The target, a GIY-YIG domain-containing protein from Pseudomonadota: MSFFQHVVYKITFPNGKIYVGMDIGNPGHSIRYFGSWDRDLVSRDFTREQLADFTLRKQILFESNDKAEIARMESHFIRELRSNEPAIGYNQTHRGQPIPEPKDQ

The starting binder, a nanobody: QVQLQESGGGLVQAGSSLRLACAATGSTSSIYIMGWYRQAPGKQRGMVAIISKRGNIDYADSVKGRFTISRDNAKNTVYLQMNSLKPEDTATYYCHALDIDLDAPTSPSRHYWGQGTQVTVSS

Predicted structure:
Amino acid sequence: MSFFQHVVYKITFPNGKIYVGMDIGNPGHSIRYFGSWDRDLVSRDFTREQLADFTLRKQILFESNDKAEIARMESHFIRELRSNEPAIGYNQTHRGQPIPEPKDQ
Amino acid sequence: QVQLQESGGGLVQAGSSLRLACAATGSTSSIYIMGWYRQAPGKQRGMVAIISKRGNIDYADSVKGRFTISRDNAKNTVYLQMNSLKPEDTATYYCHALDIDLDAPTSPSRHYWGQGTQVTVSS
């Protein structure tokens, strides 16, 4: 069995909002990594009782062994899924900007 | 649910062109991103090109300027025009679809894969 390499993932919260993140850890790191989303931003949308029984869904959107490709794809998915819009997700509003293409020089 | 059927592969000489097509059938309304991946024997599957329903495109660095992805939303079909083919492009090419439903937030996102079409580029 081969572990996932680097990944771009989506977290879906119980209120339907999402977070898109990347995990550039060693192979297999993504099994237990559920992102570094903003705790305060997320917790204000839930009661203490909801947080005490808190289910997150993580889905892998993209896998690659190339860290630059992962960074581009994270930005791509943030933009496509609009997870940087407060009504839709928990990504910071400045995320999702296109990564400049590499130059030959 | 969703079935993907690739076509257009074959054996060609270096410098030649091929055009791959992938038709999606079934429950296709929430397919948001379609694309092409490739895998050579003994290697991991890698992204070649993706295109979203909104027309946003990304390419692997190794194919930029040579390959062009396009999408016909009416036919639920994605195409990959492969120009200036090189022996290192030899691989099985897989169509991929990513089903994401933003209006049903607890629904799973699903990955669908075609059976693959072989592209072989001889020197």
């Amino acid at each position: 069995m081969s572990f996932f390499q680097h990944v771009v993932y989506k977290i879906t919260f119980p209120n339907g909002k999402i977070y898109v993140g990347m995990d550039i850890g060693n192979p297999g790191h993504s099994i237990r990594y559920f992102g570094s989303w903003d705790r305060d931003l997320v917790s204000r949308d839930f009661t203490r009782e909801q947080l005490a029984d808190f289910t997150l869904r993580k889905q892998i959107l993209f896998e690659s062994n190339d860290k630059a490709e992962i960074a581009r794809m994270e930005s791509h998915f943030i933009r496509e899924l609009r997870s940087n819009e407060p009504a839709i997700g928990y990504n910071q509003t400045h995320r999702g900007q296109p990564i400049p293409e590499p130059k030959d020089q | 649910q969703v079935q993907l059927q690739e076509s257009g592969g074959g054996l060609v000489q270096a410098g030649s062109s091929l055009r791959l097509a992938c038709a999606a059938t079934g429950s296709t309304s929430s397919i948001y991103i379609m694309g092409w991946y490739r895998q050579a024997p003994g290697k991991q599957r890698g992204m070649v090109a993706i295109i979203s329903k909104r027309g946003n495109i990304d390419y692997a660095d190794s194919v930029k300027g040579r390959f062009t992805i396009s999408r016909d939303n009416a036919k639920n079909t994605v195409y990959l025009q492969m120009n200036s083919l090189k022996p290192e492009d030899t691989a099985t090419y897989y169509c991929h679809a990513l089903d994401i439903d933003l209006d049903a937030p607890t629904s799973p996102s699903r990955h669908y894969w075609g059976q693959g079409t072989q592209v072989t580029v001889s020197s």

The site spans a target helix bearing Met73, His76, Phe77, Glu80 and Leu81, and strands bearing Lys10, Thr12, Arg57 and Gln59 through Glu63. Numbering is sequential along each chain rather than by an antibody scheme, and residues belong to the binder unless marked as the target's.

All structures and outcomes here are computed, and none is measured in a laboratory. Each trial modifies the baseline, the best design so far. At first that is the starting nanobody, which has no reliably predicted position on the target.

## Trial 1: CDR2 and CDR3

What does Asp58Arg/Ser109Tyr do?

Result: A predicted loss. Reversing a charge in CDR2 and adding a ring in CDR3 leaves the binder's placement uncertain, so no contacts explain the decline.

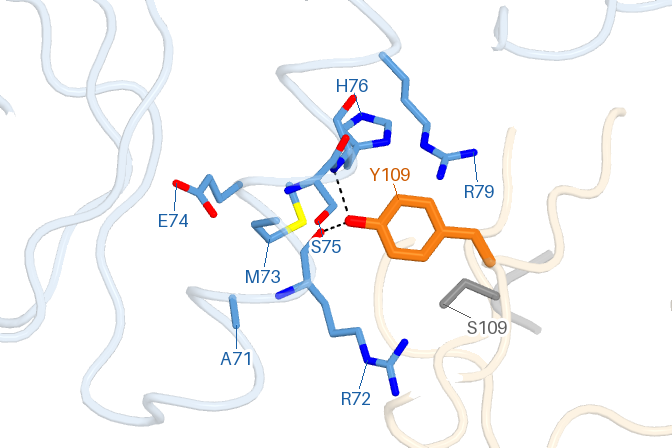
Ser109Tyr near target Met73 and His76, with the old binder laid onto the new pose; the old side chain is gray, the new one orange and target residues blue. The close-ups each come from a single predicted structure, whose polar contacts are dashed; only those that persist from model to model count as bonds in the text.

## Trial 2: Two CDR3 positions

How does Ile100Arg/Pro105Ala fare?

Result: It is expected to hurt. CDR3 gains a charge and loses a rigid proline, but neither design has a dependable pose from which to read a cause.

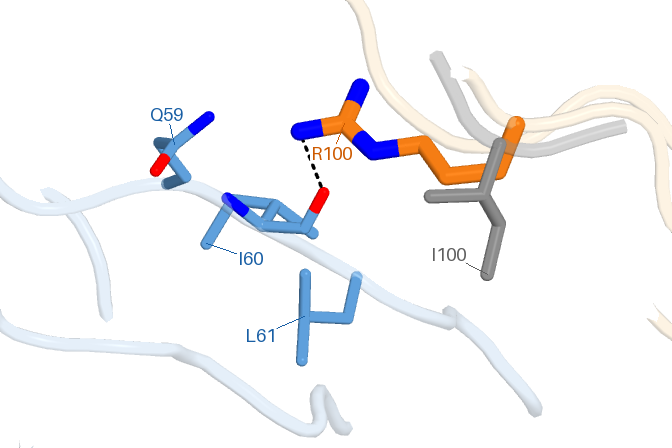
Ile100Arg near target Gln59, Ile60 and Leu61, with the old binder laid onto the new pose.

## Trial 3: Two charges

What follows from Tyr32Arg/Ile50Asp?

Result: Computed binding goes down. Charges replace a ring in CDR1 and a nonpolar side chain in CDR2, and the interface remains too uncertain to interpret.

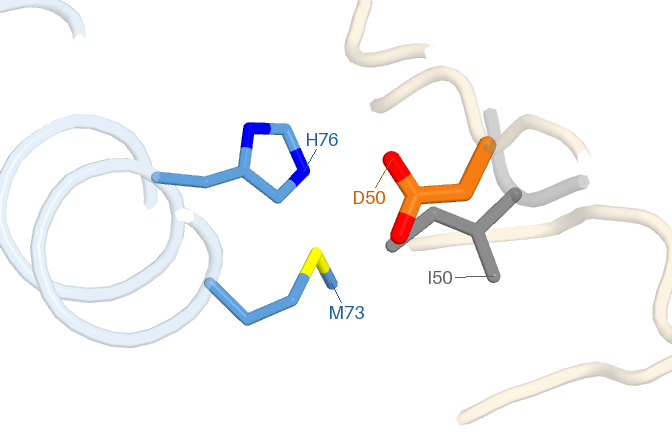
Ile50Asp with target Met73 and His76.

## Trial 4: CDR1 and CDR3

Does Tyr32His/Pro108Thr change anything?

Result: It is predicted to be roughly neutral. The binder still has no settled placement, and the starting design remains the baseline.

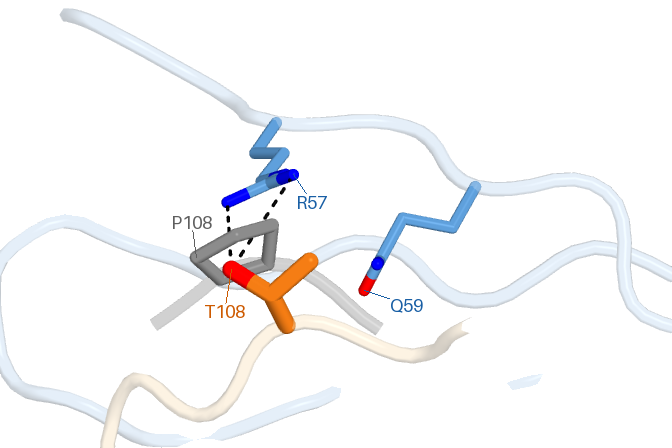
Pro108Thr with target Arg57 and Gln59.

## Trial 5: Positions 32 and 58

What about Tyr32Asn/Asp58Phe?

Result: A predicted gain, and both replacements enter the baseline. A credible pose appears, with Phe58 against target Met73 and His76, while Asn32 only grazes target Glu80. An aromatic ring plausibly suits that methionine and histidine better than a carboxylate does, though the two replacements are not tested separately.

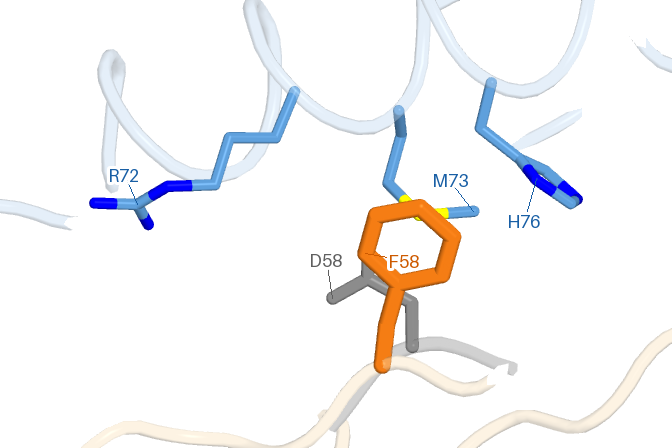
Asp58Phe with target Arg72, Met73 and His76.

## Trial 6: The CDR3 prolines

What happens with Pro105Trp/Pro108Gln?

Result: The pair is predicted to be deleterious. Pro105 rests on target Gly16 and makes a backbone hydrogen bond to target Thr12. Trp105 instead spreads over target Thr12, Phe13 and Thr55 through Arg57, while Gln108 loosens proline's contact with that arginine. New hydrogen bonds form elsewhere, but Ser109 loses its bond to target Lys10, suggesting a less suitable seating of the loop.

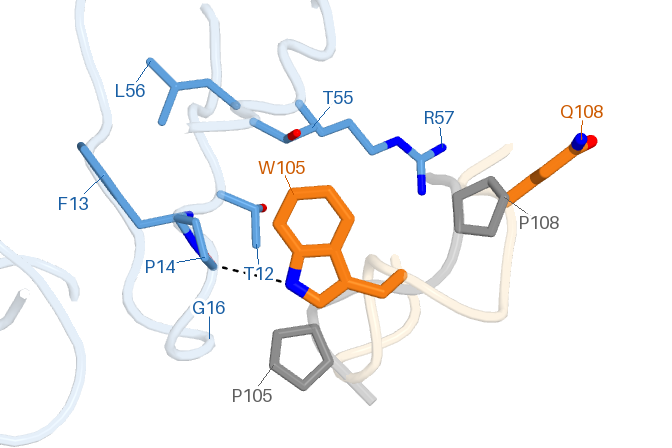
Pro105Trp/Pro108Gln near target Thr12, Phe13 and Arg57, with the old binder laid onto the new pose.

## Trial 7: Positions 58 and 100

How does Phe58Asp/Ile100Leu compare?

Result: Computed binding falls. The baseline sets Phe58 on target Met73 and His76, and Ile100 on target Leu81, whereas the variant cannot be placed reliably. This fits a need for the ring at 58, although Leu100 may contribute.

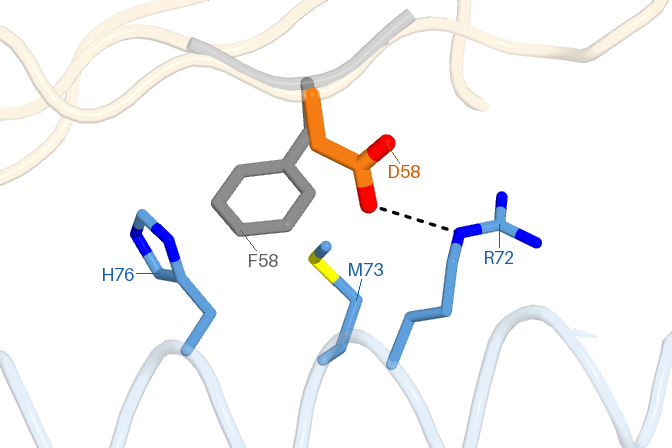
Phe58Asp with target Arg72, Met73 and His76.

## Trial 8: Positions 56 and 100

What does Asn56Thr/Ile100Met bring?

Result: It is expected to help, and both replacements are kept. Position 56 trades a hydrogen bond to target Glu80 for contact with target His76. Where Ile100 meets only target Leu81, Met100 also reaches target Leu61 and Phe77. Its longer, flexible side chain may better fill this nonpolar patch between strand and helix. Meanwhile, Pro105's backbone hydrogen bond moves from target Thr12 to target Lys10.

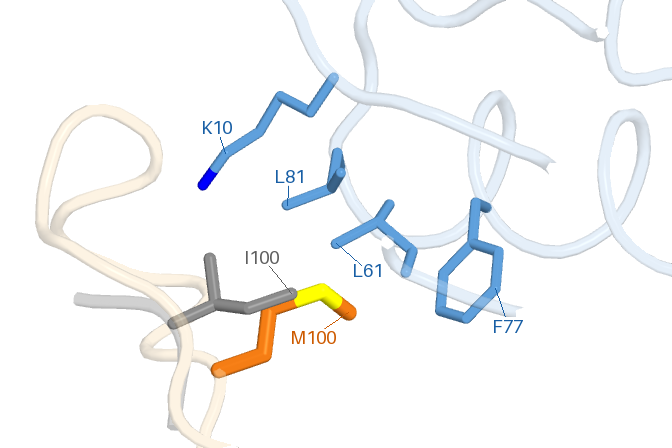
Ile100Met with target Leu61, Phe77 and Leu81.

## Trial 9: Neighbors in CDR2

What is the effect of Gly55Ala/Thr56Ile?

Result: A large predicted loss. Thr56 lies against target His76 in the baseline, and the variant has no trustworthy pose. Gly55 makes no lasting target contact, but glycine may permit a backbone turn that other residues strain.

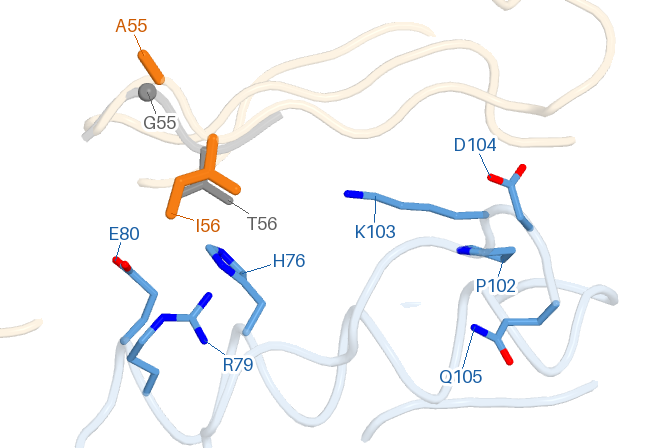
Gly55Ala/Thr56Ile with target His76, Arg79 and Glu80.

## Trial 10: A glycine and a proline

Where does Gly55Trp/Pro108Gln lead?

Result: Computed binding drops sharply. The pair removes the proline resting on target Arg57, and the pose becomes uncertain. Both positions may shape their loops, and either replacement could be responsible.

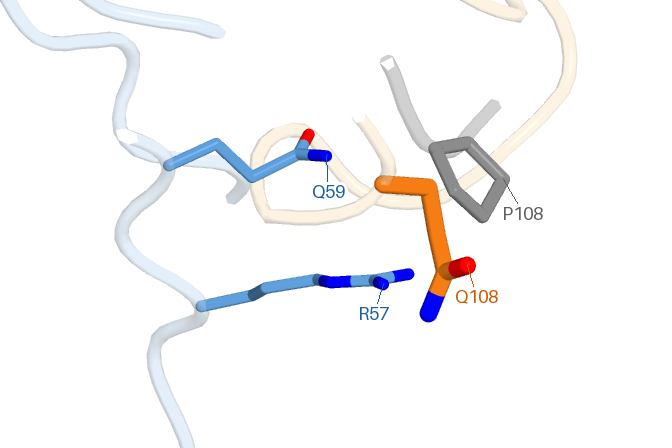
Pro108Gln near target Arg57 and Gln59, with the variant laid onto the earlier pose.

## Trial 11: Positions 50, 54 and 105

How does Ile50Val/Arg54Phe/Pro105Leu do?

Result: It is predicted to be strongly deleterious. In the baseline, Ile50 contacts target Met73, Arg54 brushes target Glu80, and Pro105 has its backbone bond to target Lys10. The variant shortens the first, neutralizes the second and frees the backbone at the third. With no reliable pose, the cause stays unresolved.

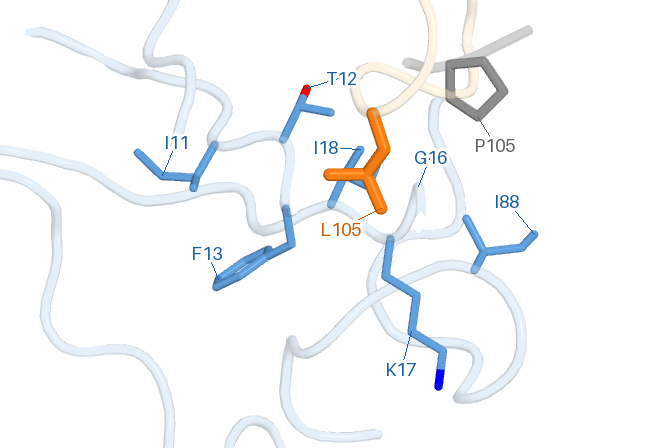
Pro105Leu near target Thr12, Gly16 and Ile18, with the variant laid onto the earlier pose.

## Trial 12: Positions 52 and 54

What comes of Ser52Met/Arg54Ala?

Result: A predicted loss. Ser52 only skims target His76, while Met52 lies against both that residue and target Met73. However, Thr56 loses its contact with the histidine, and Ala54 gives up arginine's slight contact with target Glu80. The added packing may simply displace a neighbor's, and removing a positive charge near glutamate may also cost something.

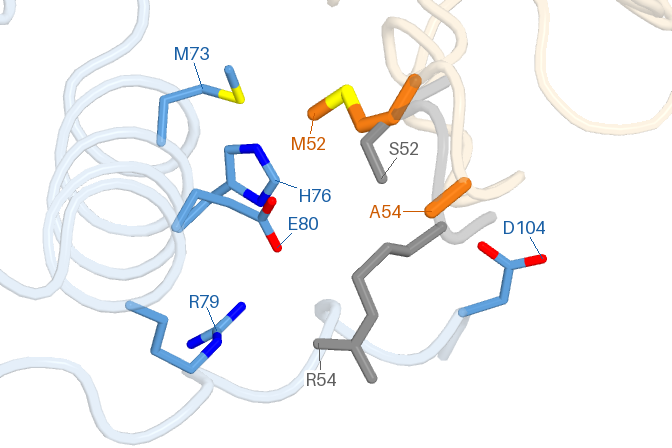
Ser52Met/Arg54Ala with target Met73, His76 and Glu80.

## Trial 13: All three CDRs

What happens with Asn32Tyr/Thr56Tyr/His111Ile?

Result: Computed binding goes up, and all three join the baseline. The restored Tyr32 keeps the hydrogen bond that Asn32 now makes to target Glu80, adds one to target His76 and leans on target Phe77. Tyr56 covers target Met73 as well as His76. Ile111 gives up histidine's hydrogen bond to the target Ile60 backbone, but sits against target Ile60 and Leu61.

Elsewhere, framework Tyr37 bonds to the target Glu63 backbone, and two close approaches between like charges disappear. Broader coverage of helix and strand is a likely explanation, with the credit undivided.

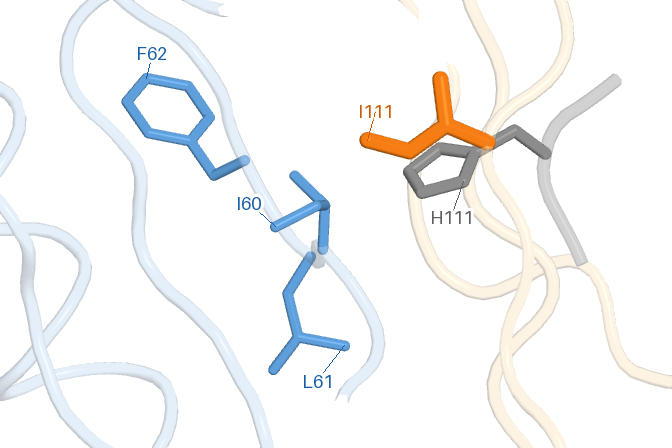
His111Ile with target Ile60, Leu61 and Phe62.

## Trial 14: Positions 32 and 57

What does Tyr32Lys/Ile57Asn do?

Result: It is expected to hurt greatly. No dependable pose remains. Lysine could in principle pair with target Glu80, but it lacks the ring that Tyr32 lays on target Phe77. Ile57 has no consistent target contact, so any effect there may be indirect.

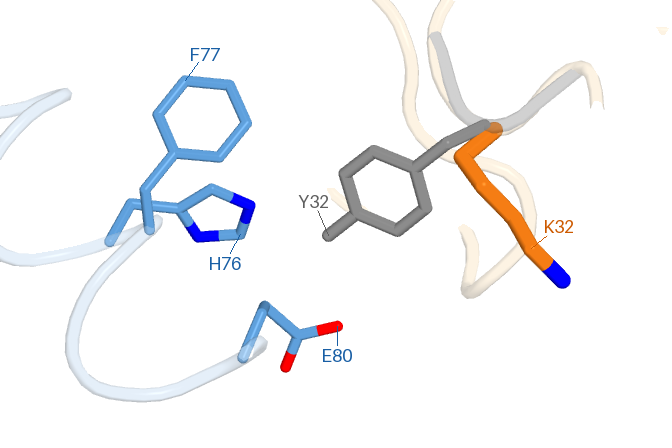
Tyr32Lys near target His76, Phe77 and Glu80, with the variant laid onto the earlier pose.

## Trial 15: Positions 102 and 106

How does Leu102Ile/Thr106Asn fare?

Result: It is predicted to be beneficial and becomes the baseline. Leu102 presses on target Glu80, whereas Ile102 only grazes target Glu80 and Leu81. Asn106 drops threonine's contact with target Thr12 but stays on target Gly16, hydrogen bonding to its backbone. Pro105 also settles against target Leu81 and Ile88, so the gain may reflect a better fit of the whole loop.

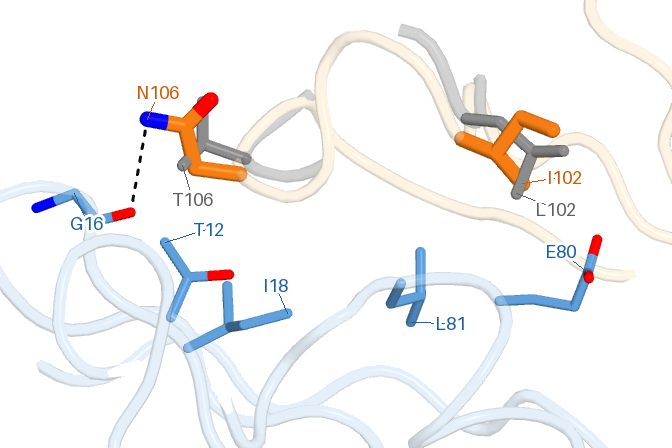
Leu102Ile/Thr106Asn with target Gly16, Glu80 and Leu81.

## Trial 16: Positions 32, 100 and 111

What follows from Tyr32Leu/Met100Gly/Ile111Leu?

Result: Computed binding goes down steeply. Leu32 touches target Leu81 but cannot supply tyrosine's hydrogen bonds to target His76 and Glu80. Gly100 has no side chain to cover target Leu61, Phe77 and Leu81, and Leu111 retains only a faint contact with target Ile60. Thinning these contacts together probably accounts for the loss.

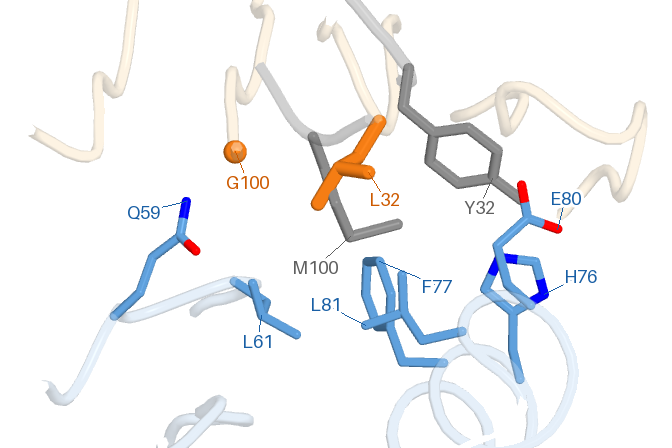
Tyr32Leu/Met100Gly with target Leu61, His76, Phe77, Glu80 and Leu81.

## Trial 17: Positions 98 and 105

What about Leu98Thr/Pro105Ile?

Result: The predicted loss is large. Thr98 stays on target Leu61 and bonds to its backbone, but loses leucine's contact with target Phe77. Ile105 keeps proline's contacts and adds target Ile18, yet Asn106 loses its bond to target Gly16. The contacts alone hardly explain so large a drop; burying a polar group or losing proline's stiffness may matter.

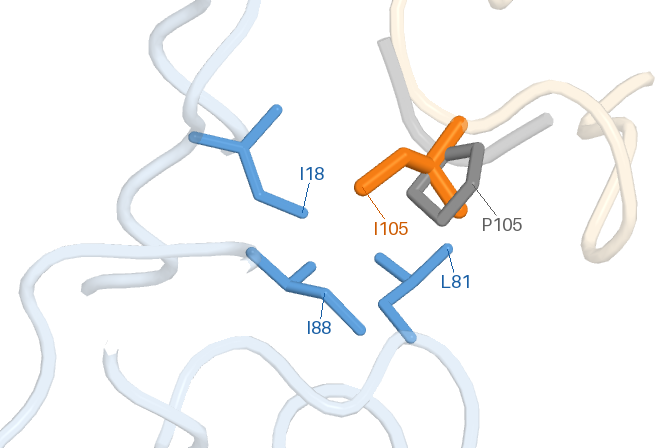
Pro105Ile with target Ile18, Leu81 and Ile88.

## Trial 18: A stretch of CDR3

What is the effect of Asn106Thr/Ser107Asn/Pro108Phe?

Result: It is expected to hurt. Thr106 exchanges the hydrogen bond to target Gly16 for a backbone bond to target Arg57 and contact with target Thr12. Position 107 keeps its backbone bond to target Lys10, and Phe108, like proline, only brushes the target. Pro105 loses contact with target Ile88, suggesting a shifted loop. The baseline stands.

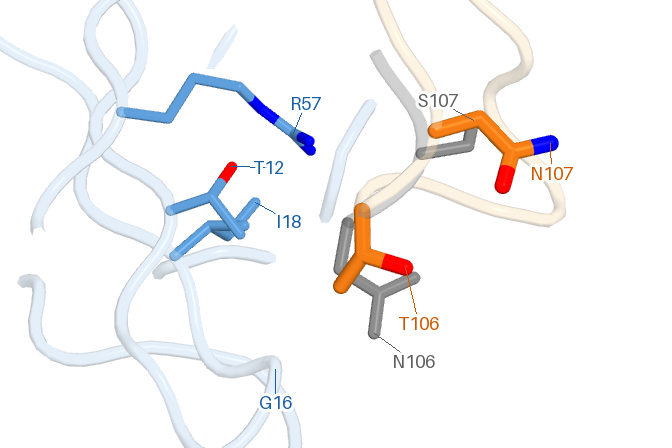
Asn106Thr/Ser107Asn with target Thr12, Gly16 and Arg57.

## What does this target want from a binder?

The best design comes from trial 15, a large predicted gain over the start, with a confidently modelled interface. It carries Asn56Tyr/Asp58Phe/Ile100Met/Leu102Ile/Thr106Asn/His111Ile.

Its sequence: QVQLQESGGGLVQAGSSLRLACAATGSTSSIYIMGWYRQAPGKQRGMVAIISKRGYIFYADSVKGRFTISRDNAKNTVYLQMNSLKPEDTATYYCHALDMDIDAPNSPSRIYWGQGTQVTVSS

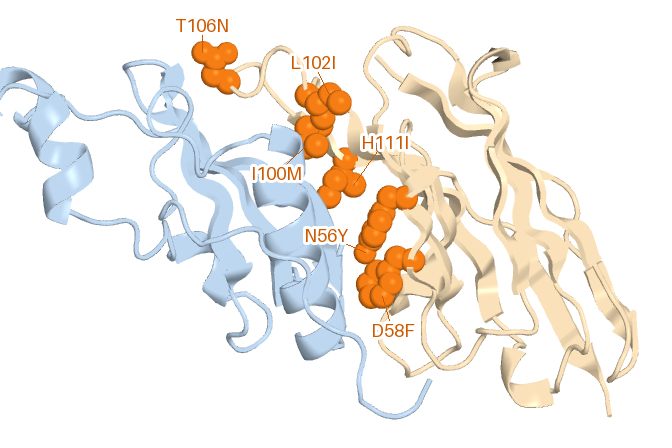
The final complex, with the target pale blue, the binder pale orange and side chains that differ from the start as orange spheres.

Because every trial combines replacements, preferences at single positions are inferences. Along the target helix, the predictions favor aromatic side chains: Phe58 on target Glu69, Arg72 and Met73, Tyr56 on target Met73 and His76, and Tyr32 hydrogen bonding to target His76 and Glu80. Arg54 adds a salt bridge to that glutamate.

Between helix and strand, they favor sizable nonpolar residues. Leu98 and Met100 share target Leu61 and Phe77, Ile111 covers target Ile60 and Leu61, and Ile50 meets target Phe62 and Met73. Polar contacts border this core: the backbones of Pro105 and Ser107 and the side chain of Ser109 bond to target Lys10, Asn106 to target Gly16, and framework Tyr37 and Gln44 to target Glu63 and Gln5, respectively.

The predictions disfavor variants that put a charge at 32, 50, 58 or 100, shrink the nonpolar core, or replace Gly55 or Pro105, and no variant replacing Pro108 improves on its baseline. They favor fuller coverage of the helix and strand, with the residues likely to shape the loops left in place.